Researcher: The target is a phage tail collar domain-containing protein from Pseudomonadaceae.

Target sequence: MSKVLEMWEHMPGVEVVYAVSATPPAGWLLCDGSPLTAGTADNLRDLLIANGNPFGVSGADPLLPDRSGESLPYIIKA

Starting antibody Fv: VH: QVQLVQSGAEVKKPGASVKVSCKAFGYILTFFFIHWVRQAPGQGLEWVGWINPDSGETNYAQKFQGRVTMTRDTSISTAYMELSRLRSDDTAVYYCARSFPTRHKLKIWGQGTMVTVSS VL: DIQMTQSPSSVSASVGDRVTIACRASESIDTDLNWYQQRPGKAPQLLIYMAAVLASGVPSRFSGSGSGTDFTLTINSLQPEDFATYYCQQEYSLPLTFGGGTKLEIK

Predicted starting complex, target first:
């Protein structure tokens, strides 16, 4: 049971389709293009910064991917 | 492909009501908000409100409070906007558009529905 | 309510020109600003979000900048298909509000 959850804790930045709802499970964020401010999802934030902010920035904050045109919600592990 | 298809043009007299439909194709209606935005002839865009089709929760611009009702029928993947006590200045194209619950950039738009209110 | 003021209301330009359109918010909206293009008789299309991020499929000649209250949309090397009306929209707070539009016409 908990071993699957422990595996995901080591994989910030994994992006998957989430077919259940637009409300991500704990530890995941909706890929809606929002900025990641410090203190909320710092593992993912640090990873995005270290990789050159591939989805853009707002000021000093990296942005999440934007999947607003897709048929299902996308979520990313924080 | 993801798209929103709206009902056809309406001609109404002052004091009547109109109900415009917006049918979603290629996705599950309850995962996204539906906004309604209108545009009077030769004028700019004006936000009317949104509905969360999952919960039925709505938010209306103050100008329309008391005259607009937004609803949905998830079994036919369709959102509705009803505007009552119509006036001539309600003449406009009415668009539905889709956003995430969390960010209100409007990526997917319906084709628009012309509503004409004339005596 | 947050008022969005666009300027100019119209601009006349030639293919190949560079055009800059301004949008000003009545209070700070951080970078919660979107730009739309609307061709005559068509629904608006999302061009830019978060003030500066190009939406998928939008040509690189479009760019946006700004934060707080002052924002710009720039079109480098105008193409014939760029002659349209452009709207800014804030999503910082409800109600969502749009600028009055800027009509870009061929000279």
């Amino acid at each position: 049971m908990s071993k699957v959850l422990e595996m995901w804790e080591h994989m910030p930045g994994v992006e998957v389709v989430y077919a259940v709802s637009a409300t991500p499970p704990a530890g995941w964020l909706l890929c809606d293009g929002s900025p990641l401010t410090a203190g909320t999802a710092d593992n993912l934030r640090d990873l995005l910064i270290a990789n050159g902010n591939p989805f853009g920035v707002s000021g000093a904050d990296p942005l999440l991917p934007d999947r607003s045109g897709e048929s299902l919600p996308y979520i990313i592990k924080a | 492909q993801v798209q929103l298809v709206q009902s056809g043009a309406e001609v109404k007299k002052p004091g009547a009501s109109v109900k415009v439909s917006c049918k979603a194709f290629g996705y599950i209606l309850t995962f996204f908000f539906i906004h309604w935005v209108r545009q009077a002839p030769g004028q700019g865009l004006e936000w009317v409100g949104w509905i969360n089709p999952d919960s039925g929760e709505t938010n209306y611009a103050q100008k329309f409070q008391g005259r607009v009702t937004m609803t949905r029928d998830t079994s036919i993947s369709t959102a509705y906007m009803e505007l009552s006590r119509l006036r001539s200045d309600d003449t406009a194209v009415y668009y539905c558009a889709r956003s995430f619950p969390t960010r209100h950039k409007l990526k997917i738009w319906g084709q628009g529905t012309m509503v004409t209110v004339s005596s | 309510d947050i008022q969005m003021t666009q300027s100019p209301s119209s601009v006349s330009a030639s293919v190949g020109d560079r055009v800059t359109i301004a949008c000003r918010a009545s209070e700070s909206i951080d970078t919660d600003l979107n730009w739309y293009q609307q061709r005559p008789g068509k629904a608006p299309q999302l061009l830019i979000y978060m003030a500066a991020v190009l939406a998928s499929g939008v040509p690189s000649r479009f760019s946006g900048s700004g934060s707080g209250t002052d924002f710009t949309l720039t079109i480098n090397s105008l193409q014939p298909e760029d002659f349209a009306t452009y709207y800014c929209q804030q999503e910082y707070s409800l109600p969502l509000t749009f600028g009055g539009g800027t009509k870009l016409e061929i000279k």

All structures and binding effects discussed here are computed rather than measured.

With each chain numbered sequentially, what does threonine in place of VH Phe32, in CDR-H1, do?

Modeller: The mutant ranks about level with the start, which remains the baseline. Phenylalanine only grazes the target's Ser68, Glu70, Ser71 and Leu72, and threonine makes no lasting contact, so the ring seems to contribute little in this setting.

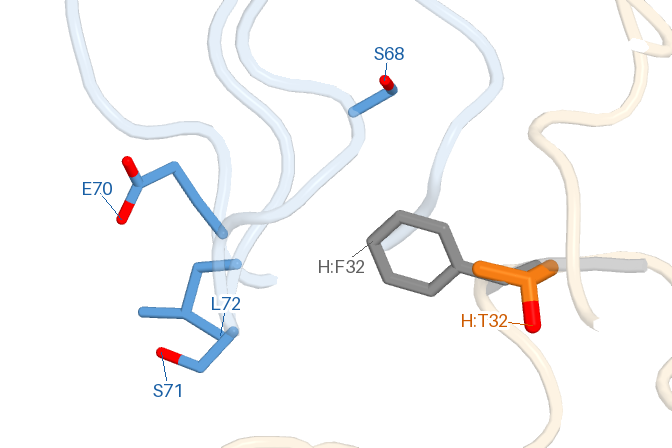
Threonine (orange) in place of VH Phe32 (gray), with target Ser68, Glu70, Ser71 and Leu72 in blue. The close-ups each come from a single predicted structure, whose polar contacts are dashed; some don't hold up in repeat predictions, and the text doesn't count them.

Researcher: And arginine in place of VH Gly26, in the same loop?

Modeller: Predicted binding is essentially unchanged. Both residues merely brush target Ser71, so the long, charged side chain finds no new partner.

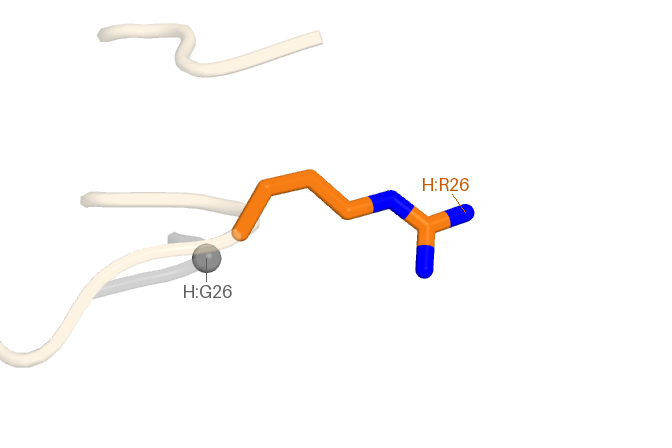
Arginine in place of VH Gly26, with no target residue near enough to show.

Researcher: What about leucine in place of VH Phe31, also in CDR-H1?

Modeller: It ties with the baseline. The ring lies against target Ala19, Val20, Ser21, Leu72 and Pro73, while leucine keeps only Ser21 and Pro73. A smaller hydrophobic group apparently covers enough of this patch.

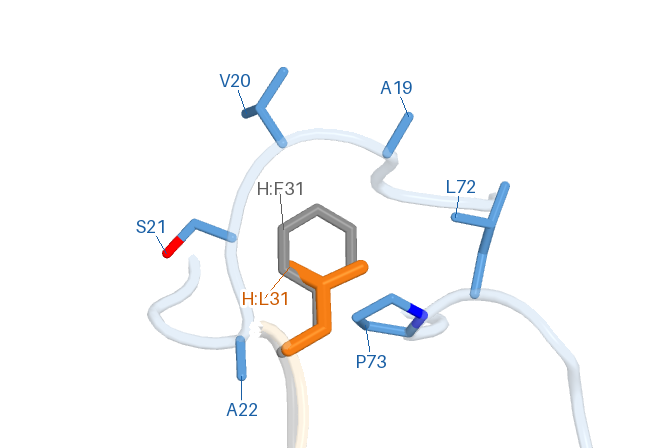
Leucine in place of VH Phe31, beside target Ala19 to Ala22, Leu72 and Pro73.

Researcher: How does tyrosine in place of VH Arg98, in CDR-H3, fare?

Modeller: It ranks far worse. Arginine hydrogen-bonds to the backbone of target Ser68 and Glu70, as suits a guanidinium group facing exposed carbonyls. Tyrosine probably cannot reproduce that, though the mutant's pose is too uncertain to describe its contacts.

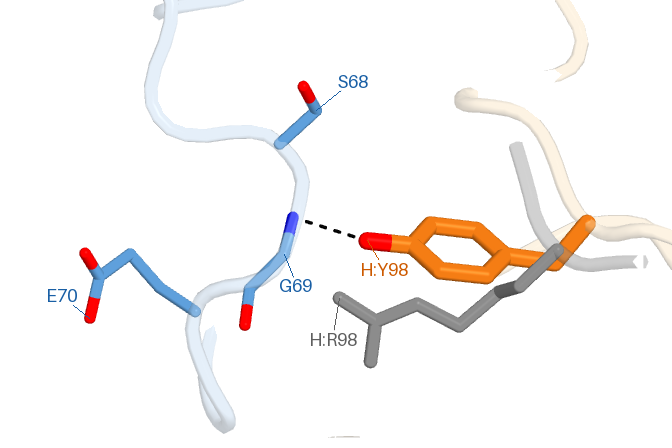
Tyrosine in place of VH Arg98, near target Ser68, Gly69 and Glu70.

Researcher: What happens with serine in place of VL Leu94, in CDR-L3?

Modeller: The ranking hardly moves. Neither residue engages the target steadily, which may be why the switch from hydrophobic to polar matters so little.

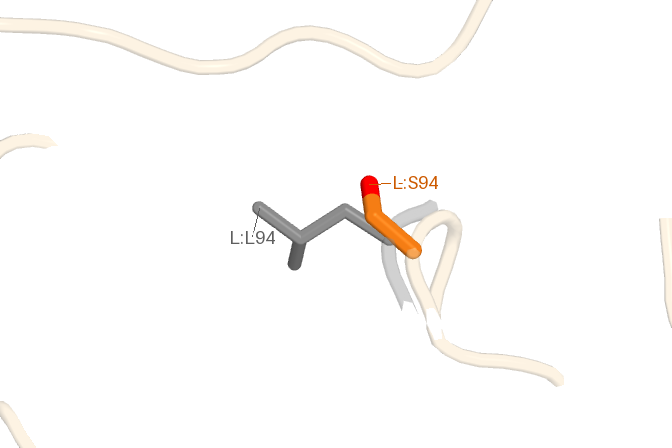
Serine in place of VL Leu94, with no target residue close enough to draw.

Researcher: And isoleucine in place of VH Thr102, in CDR-H3?

Modeller: That is neutral by the score. Losing the hydroxyl removes a hydrogen bond to target Asp32, and isoleucine has no stable contact of its own. Neighbouring VH Arg103 gains a hydrogen bond to target Ser34, which may compensate.

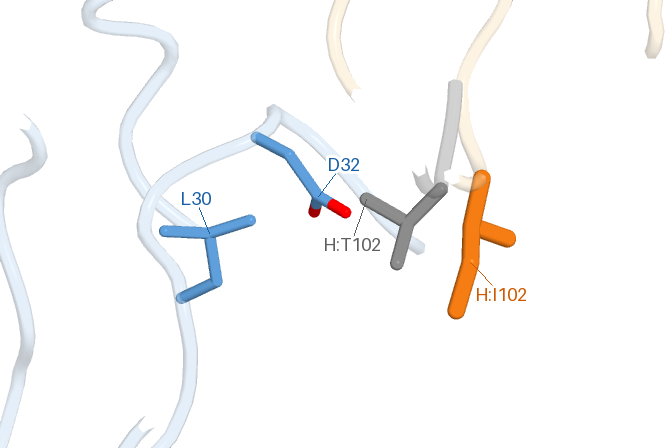
Isoleucine in place of VH Thr102, with target Leu30 and Asp32.

Researcher: What does threonine in place of VH Tyr27, in CDR-H1, do?

Modeller: It brings a large predicted gain and becomes the baseline. Tyrosine rests against target Ser71; threonine keeps that contact and adds a hydrogen bond to the serine's backbone. Its short side chain plausibly holds a hydroxyl at a distance that suits this loop. VH Ile28 also now meets target Leu72, and VH Phe100 reaches target Pro73, suggesting a closer fit.

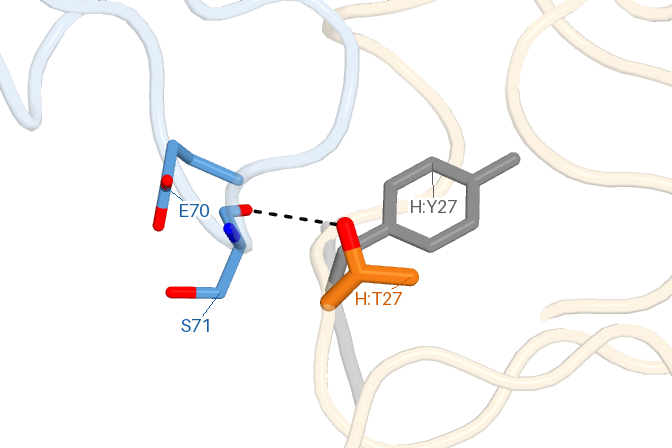
Threonine in place of VH Tyr27, beside target Glu70 and Ser71.

Researcher: On that baseline, what about asparagine in place of VH Phe32?

Modeller: The mutant is far inferior by the score. Of the ring's light contacts with target Ser68, Glu70, Ser71 and Leu72, asparagine retains only Ser68. The contacts just gained by VH Ile28 and Phe100 vanish, and VH Lys107 leaves target Ser68 for a salt bridge with target Asp66. The ring may support the closer fit. Threonine was tolerated here on the earlier baseline, so either the background or asparagine itself could explain the difference.

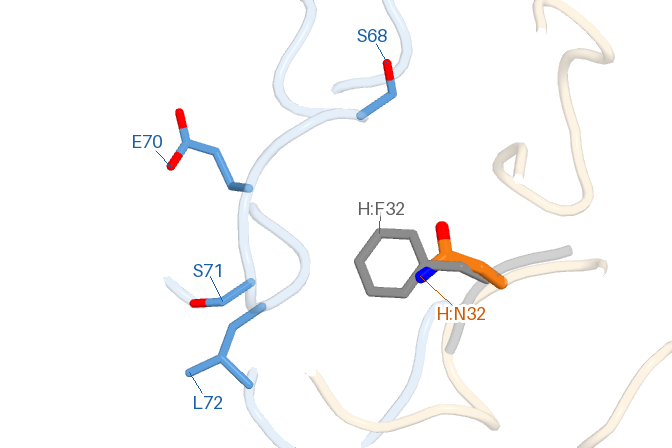
Asparagine in place of VH Phe32, with target Ser68, Glu70, Ser71 and Leu72.

Researcher: How about asparagine in place of VH Lys107, in CDR-H3?

Modeller: It is predicted to weaken binding. Lysine lies along target Ser68 and Gly69, whereas asparagine hydrogen-bonds to Ser68 and gives up Gly69. Elsewhere, VH Lys105 loses its packing against target Asp66, VL Thr31 its hydrogen bond to target Ser58, and VL Met50 its contact with target Leu63. These losses seem to outweigh the new bond and added contacts at target Leu30 and Gly33.

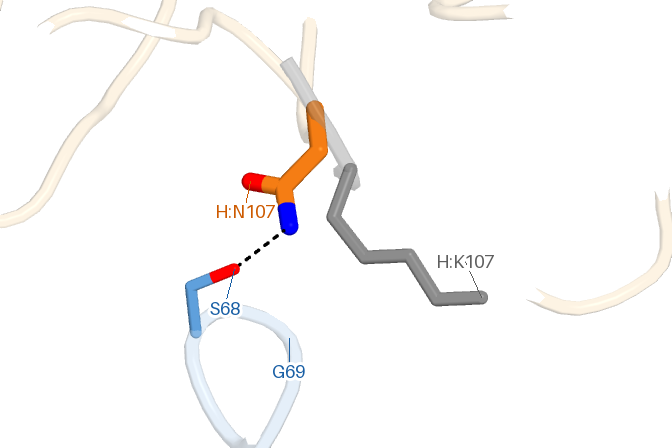
Asparagine in place of VH Lys107, near target Ser68 and Gly69.

Researcher: And alanine in place of VH Lys107?

Modeller: It ranks about the same, so lysine stays. Alanine still touches target Ser68, though not Gly69, and other contacts hold. Lysine's length and charge therefore look dispensable.

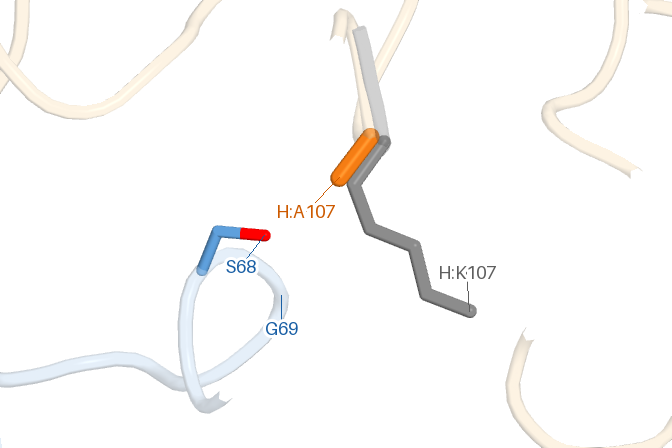
Alanine in place of VH Lys107, near target Ser68 and Gly69.

Researcher: What comes of valine in place of VH Thr27?

Modeller: A large predicted loss. Valine has nearly threonine's shape and still sits against target Ser71, but its methyl cannot make the hydroxyl's bond to the backbone. That points to the hydrogen bond as threonine's advantage, although packing also falls away at target Leu63, Asp66 and Ser68.

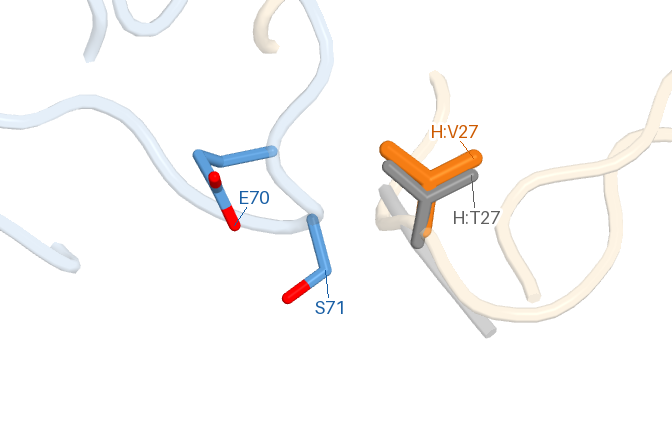
Valine in place of VH Thr27, beside target Glu70 and Ser71.

Researcher: What about isoleucine in place of VH Arg98?

Modeller: This mutant ranks far worse. The hydrogen bonds to the backbone of target Ser68 and Glu70 disappear, and isoleucine finds no lasting contact. Other VH residues lose their hold on target Val20, Leu72 and Pro73, although VH Lys107 gains a salt bridge to target Asp66. Together with the tyrosine result, this suggests the site needs arginine's reach and hydrogen-bond donors.

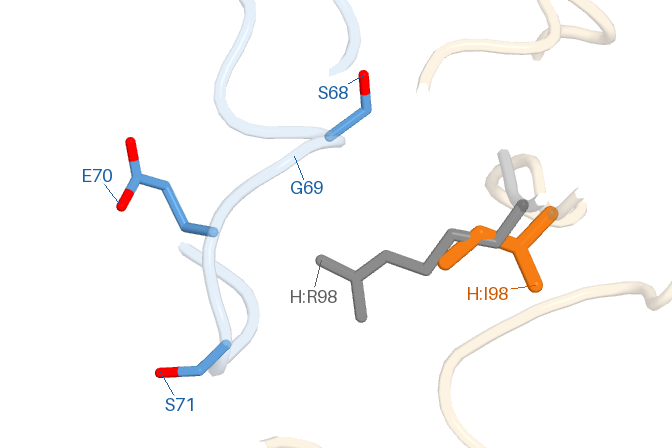
Isoleucine in place of VH Arg98, with target Ser68 to Ser71.

Researcher: How does histidine in place of VH Lys107 compare?

Modeller: It is inferior by the score. Histidine preserves lysine's contacts with target Ser68 and Gly69 and adds a hydrogen bond to Ser68, so the contacts do not explain the drop.

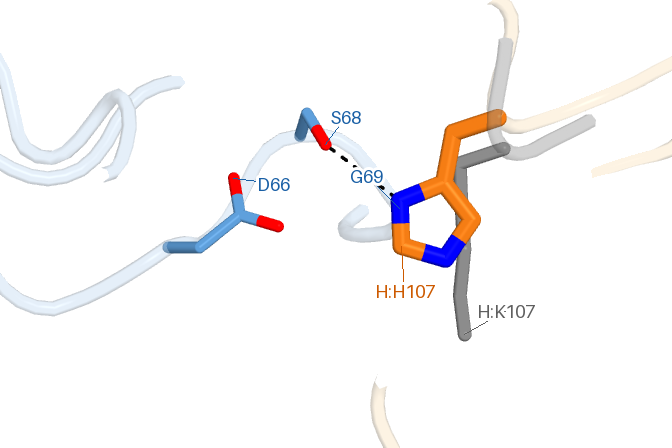
Histidine in place of VH Lys107, with target Asp66, Ser68 and Gly69.

Researcher: And phenylalanine in place of VH Lys107?

Modeller: The edit is predicted to weaken binding. The ring still meets target Ser68 and Gly69, but the surroundings shift. Other residues gain contacts with target Leu30, Gly33 and Ser34, while VH Phe100, Lys105 and Ile108 lose packing against target Pro73, Asp66 and Gly69, respectively. Perhaps this position accepts a slim or small side chain more readily than a ring or amide.

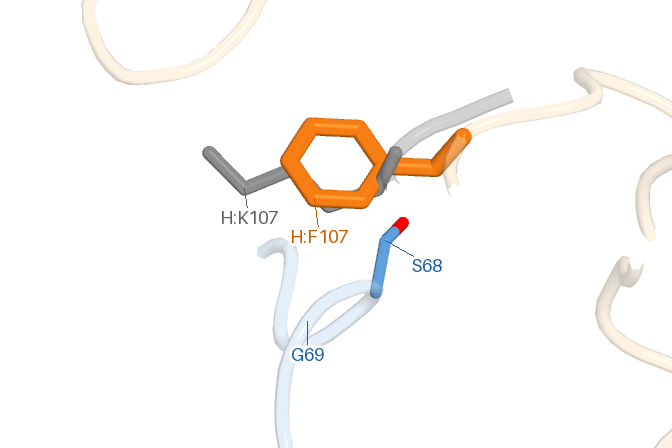
Phenylalanine in place of VH Lys107, near target Ser68 and Gly69.

Researcher: What does arginine in place of VH Lys105, in CDR-H3, do?

Modeller: It ranks better and is carried into the baseline. Like lysine, arginine hydrogen-bonds to the backbone of target Asp32 and forms a salt bridge with target Asp66, though lysine's packing against Asp66 is gone. No new contact accounts for the gain, but the broad guanidinium may span these partners with better geometry.

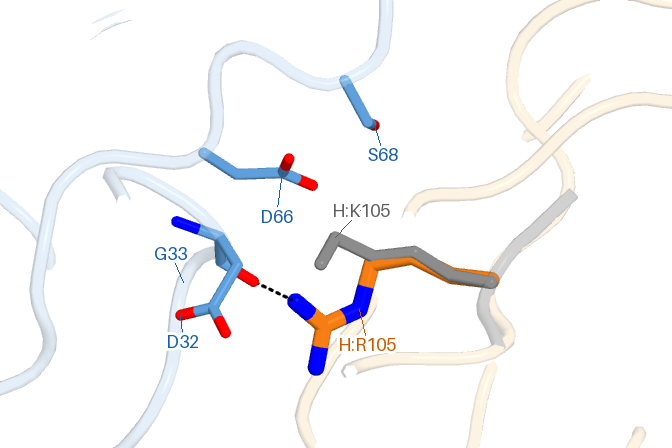
Arginine in place of VH Lys105, among target Asp32, Gly33, Asp66 and Ser68.

Researcher: How about tryptophan in place of VL Tyr49, in the framework?

Modeller: That gives a predicted loss. Tyrosine leans on target Asp66, and the larger indole extends to target Gly33 and Leu63 as well. VH Lys107 trades its contact with target Ser68 for a salt bridge and backbone hydrogen bond with Asp66. The added contacts leave the loss unexplained, though crowding is possible.

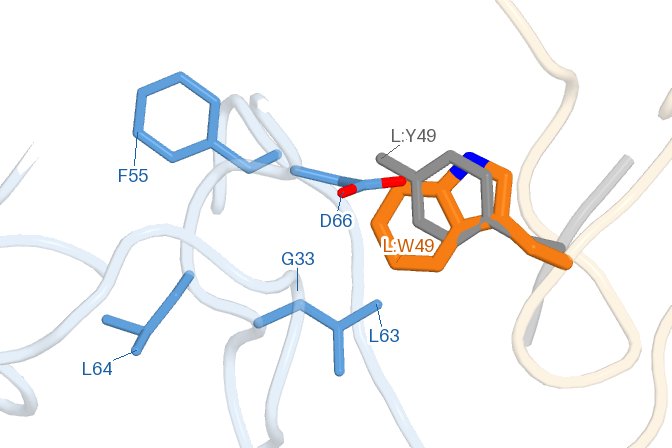
Tryptophan in place of VL Tyr49, with target Gly33, Phe55, Leu63, Leu64 and Asp66.

Researcher: And alanine in place of VH Phe100, in CDR-H3?

Modeller: The mutant is superior by the score and becomes the baseline. Phenylalanine presses against target Leu30, Asp32, Arg67, Ser68 and Pro73, while alanine only skims Asp32 and Ser68. VH Lys107 leaves Ser68, but VH Phe32 now settles against target Ser68, Ser71 and Leu72. Removing a bulky ring from a partly polar patch plausibly lets CDR-H1 sit closer.

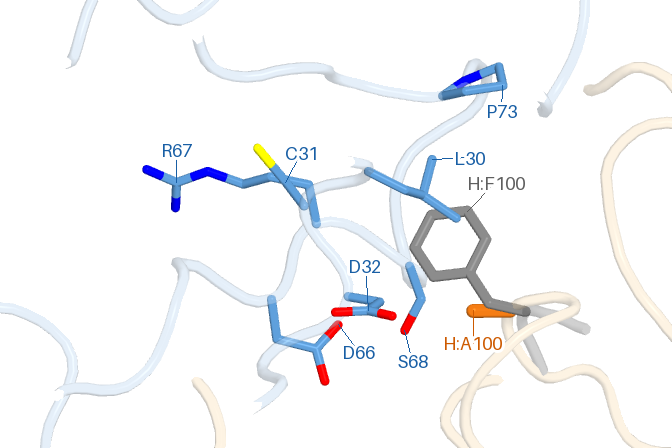
Alanine in place of VH Phe100, with target Leu30 to Asp32, Asp66 to Ser68, and Pro73.

Researcher: Which design ranks best overall?

Modeller: The one with threonine in place of VH Tyr27, alanine in place of VH Phe100 and arginine in place of VH Lys105. It ranks far better than the start, and its interface is predicted with confidence.

Its sequence: VH: QVQLVQSGAEVKKPGASVKVSCKAFGTILTFFFIHWVRQAPGQGLEWVGWINPDSGETNYAQKFQGRVTMTRDTSISTAYMELSRLRSDDTAVYYCARSAPTRHRLKIWGQGTMVTVSS VL: DIQMTQSPSSVSASVGDRVTIACRASESIDTDLNWYQQRPGKAPQLLIYMAAVLASGVPSRFSGSGSGTDFTLTINSLQPEDFATYYCQQEYSLPLTFGGGTKLEIK

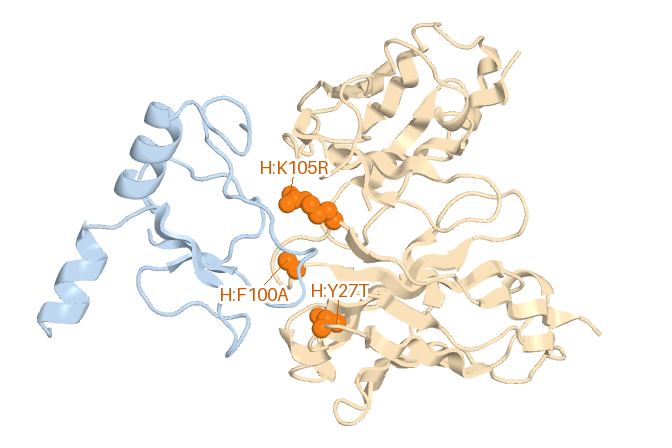
The whole final complex, with the target pale blue, the binder pale orange, and the side chains of VH Thr27, Ala100 and Arg105 as orange spheres.

Researcher: What does this target want from a binder?

Modeller: The predictions chiefly favor hydrogen bonds to its loop backbone: arginine at VH 98 for target Ser68 and Glu70, and threonine's short hydroxyl-bearing side chain at VH 27 for target Ser71. They also favor a positive residue at VH 105, arginine over lysine, linking target Asp32 and Asp66.

Hydrophobic contacts surround these bonds. VH Ile28, Phe31 and Phe32 gather around target Leu72, with leucine tolerated at VH 31 in the starting design. A small residue at VH 100 appears to give Phe32 room. Along the other side, VL Tyr49 meets target Asp66, VL Met50 covers target Pro35 and Leu63, and VL Thr31 hydrogen-bonds to target Ser58.

The predictions disfavor tyrosine or isoleucine at VH 98, valine or tyrosine at VH 27, asparagine at VH 32 and tryptophan at VL 49. At VH 107 they prefer lysine or alanine to asparagine, histidine or phenylalanine. Across this surface, they reward well-placed polar groups more than added bulk.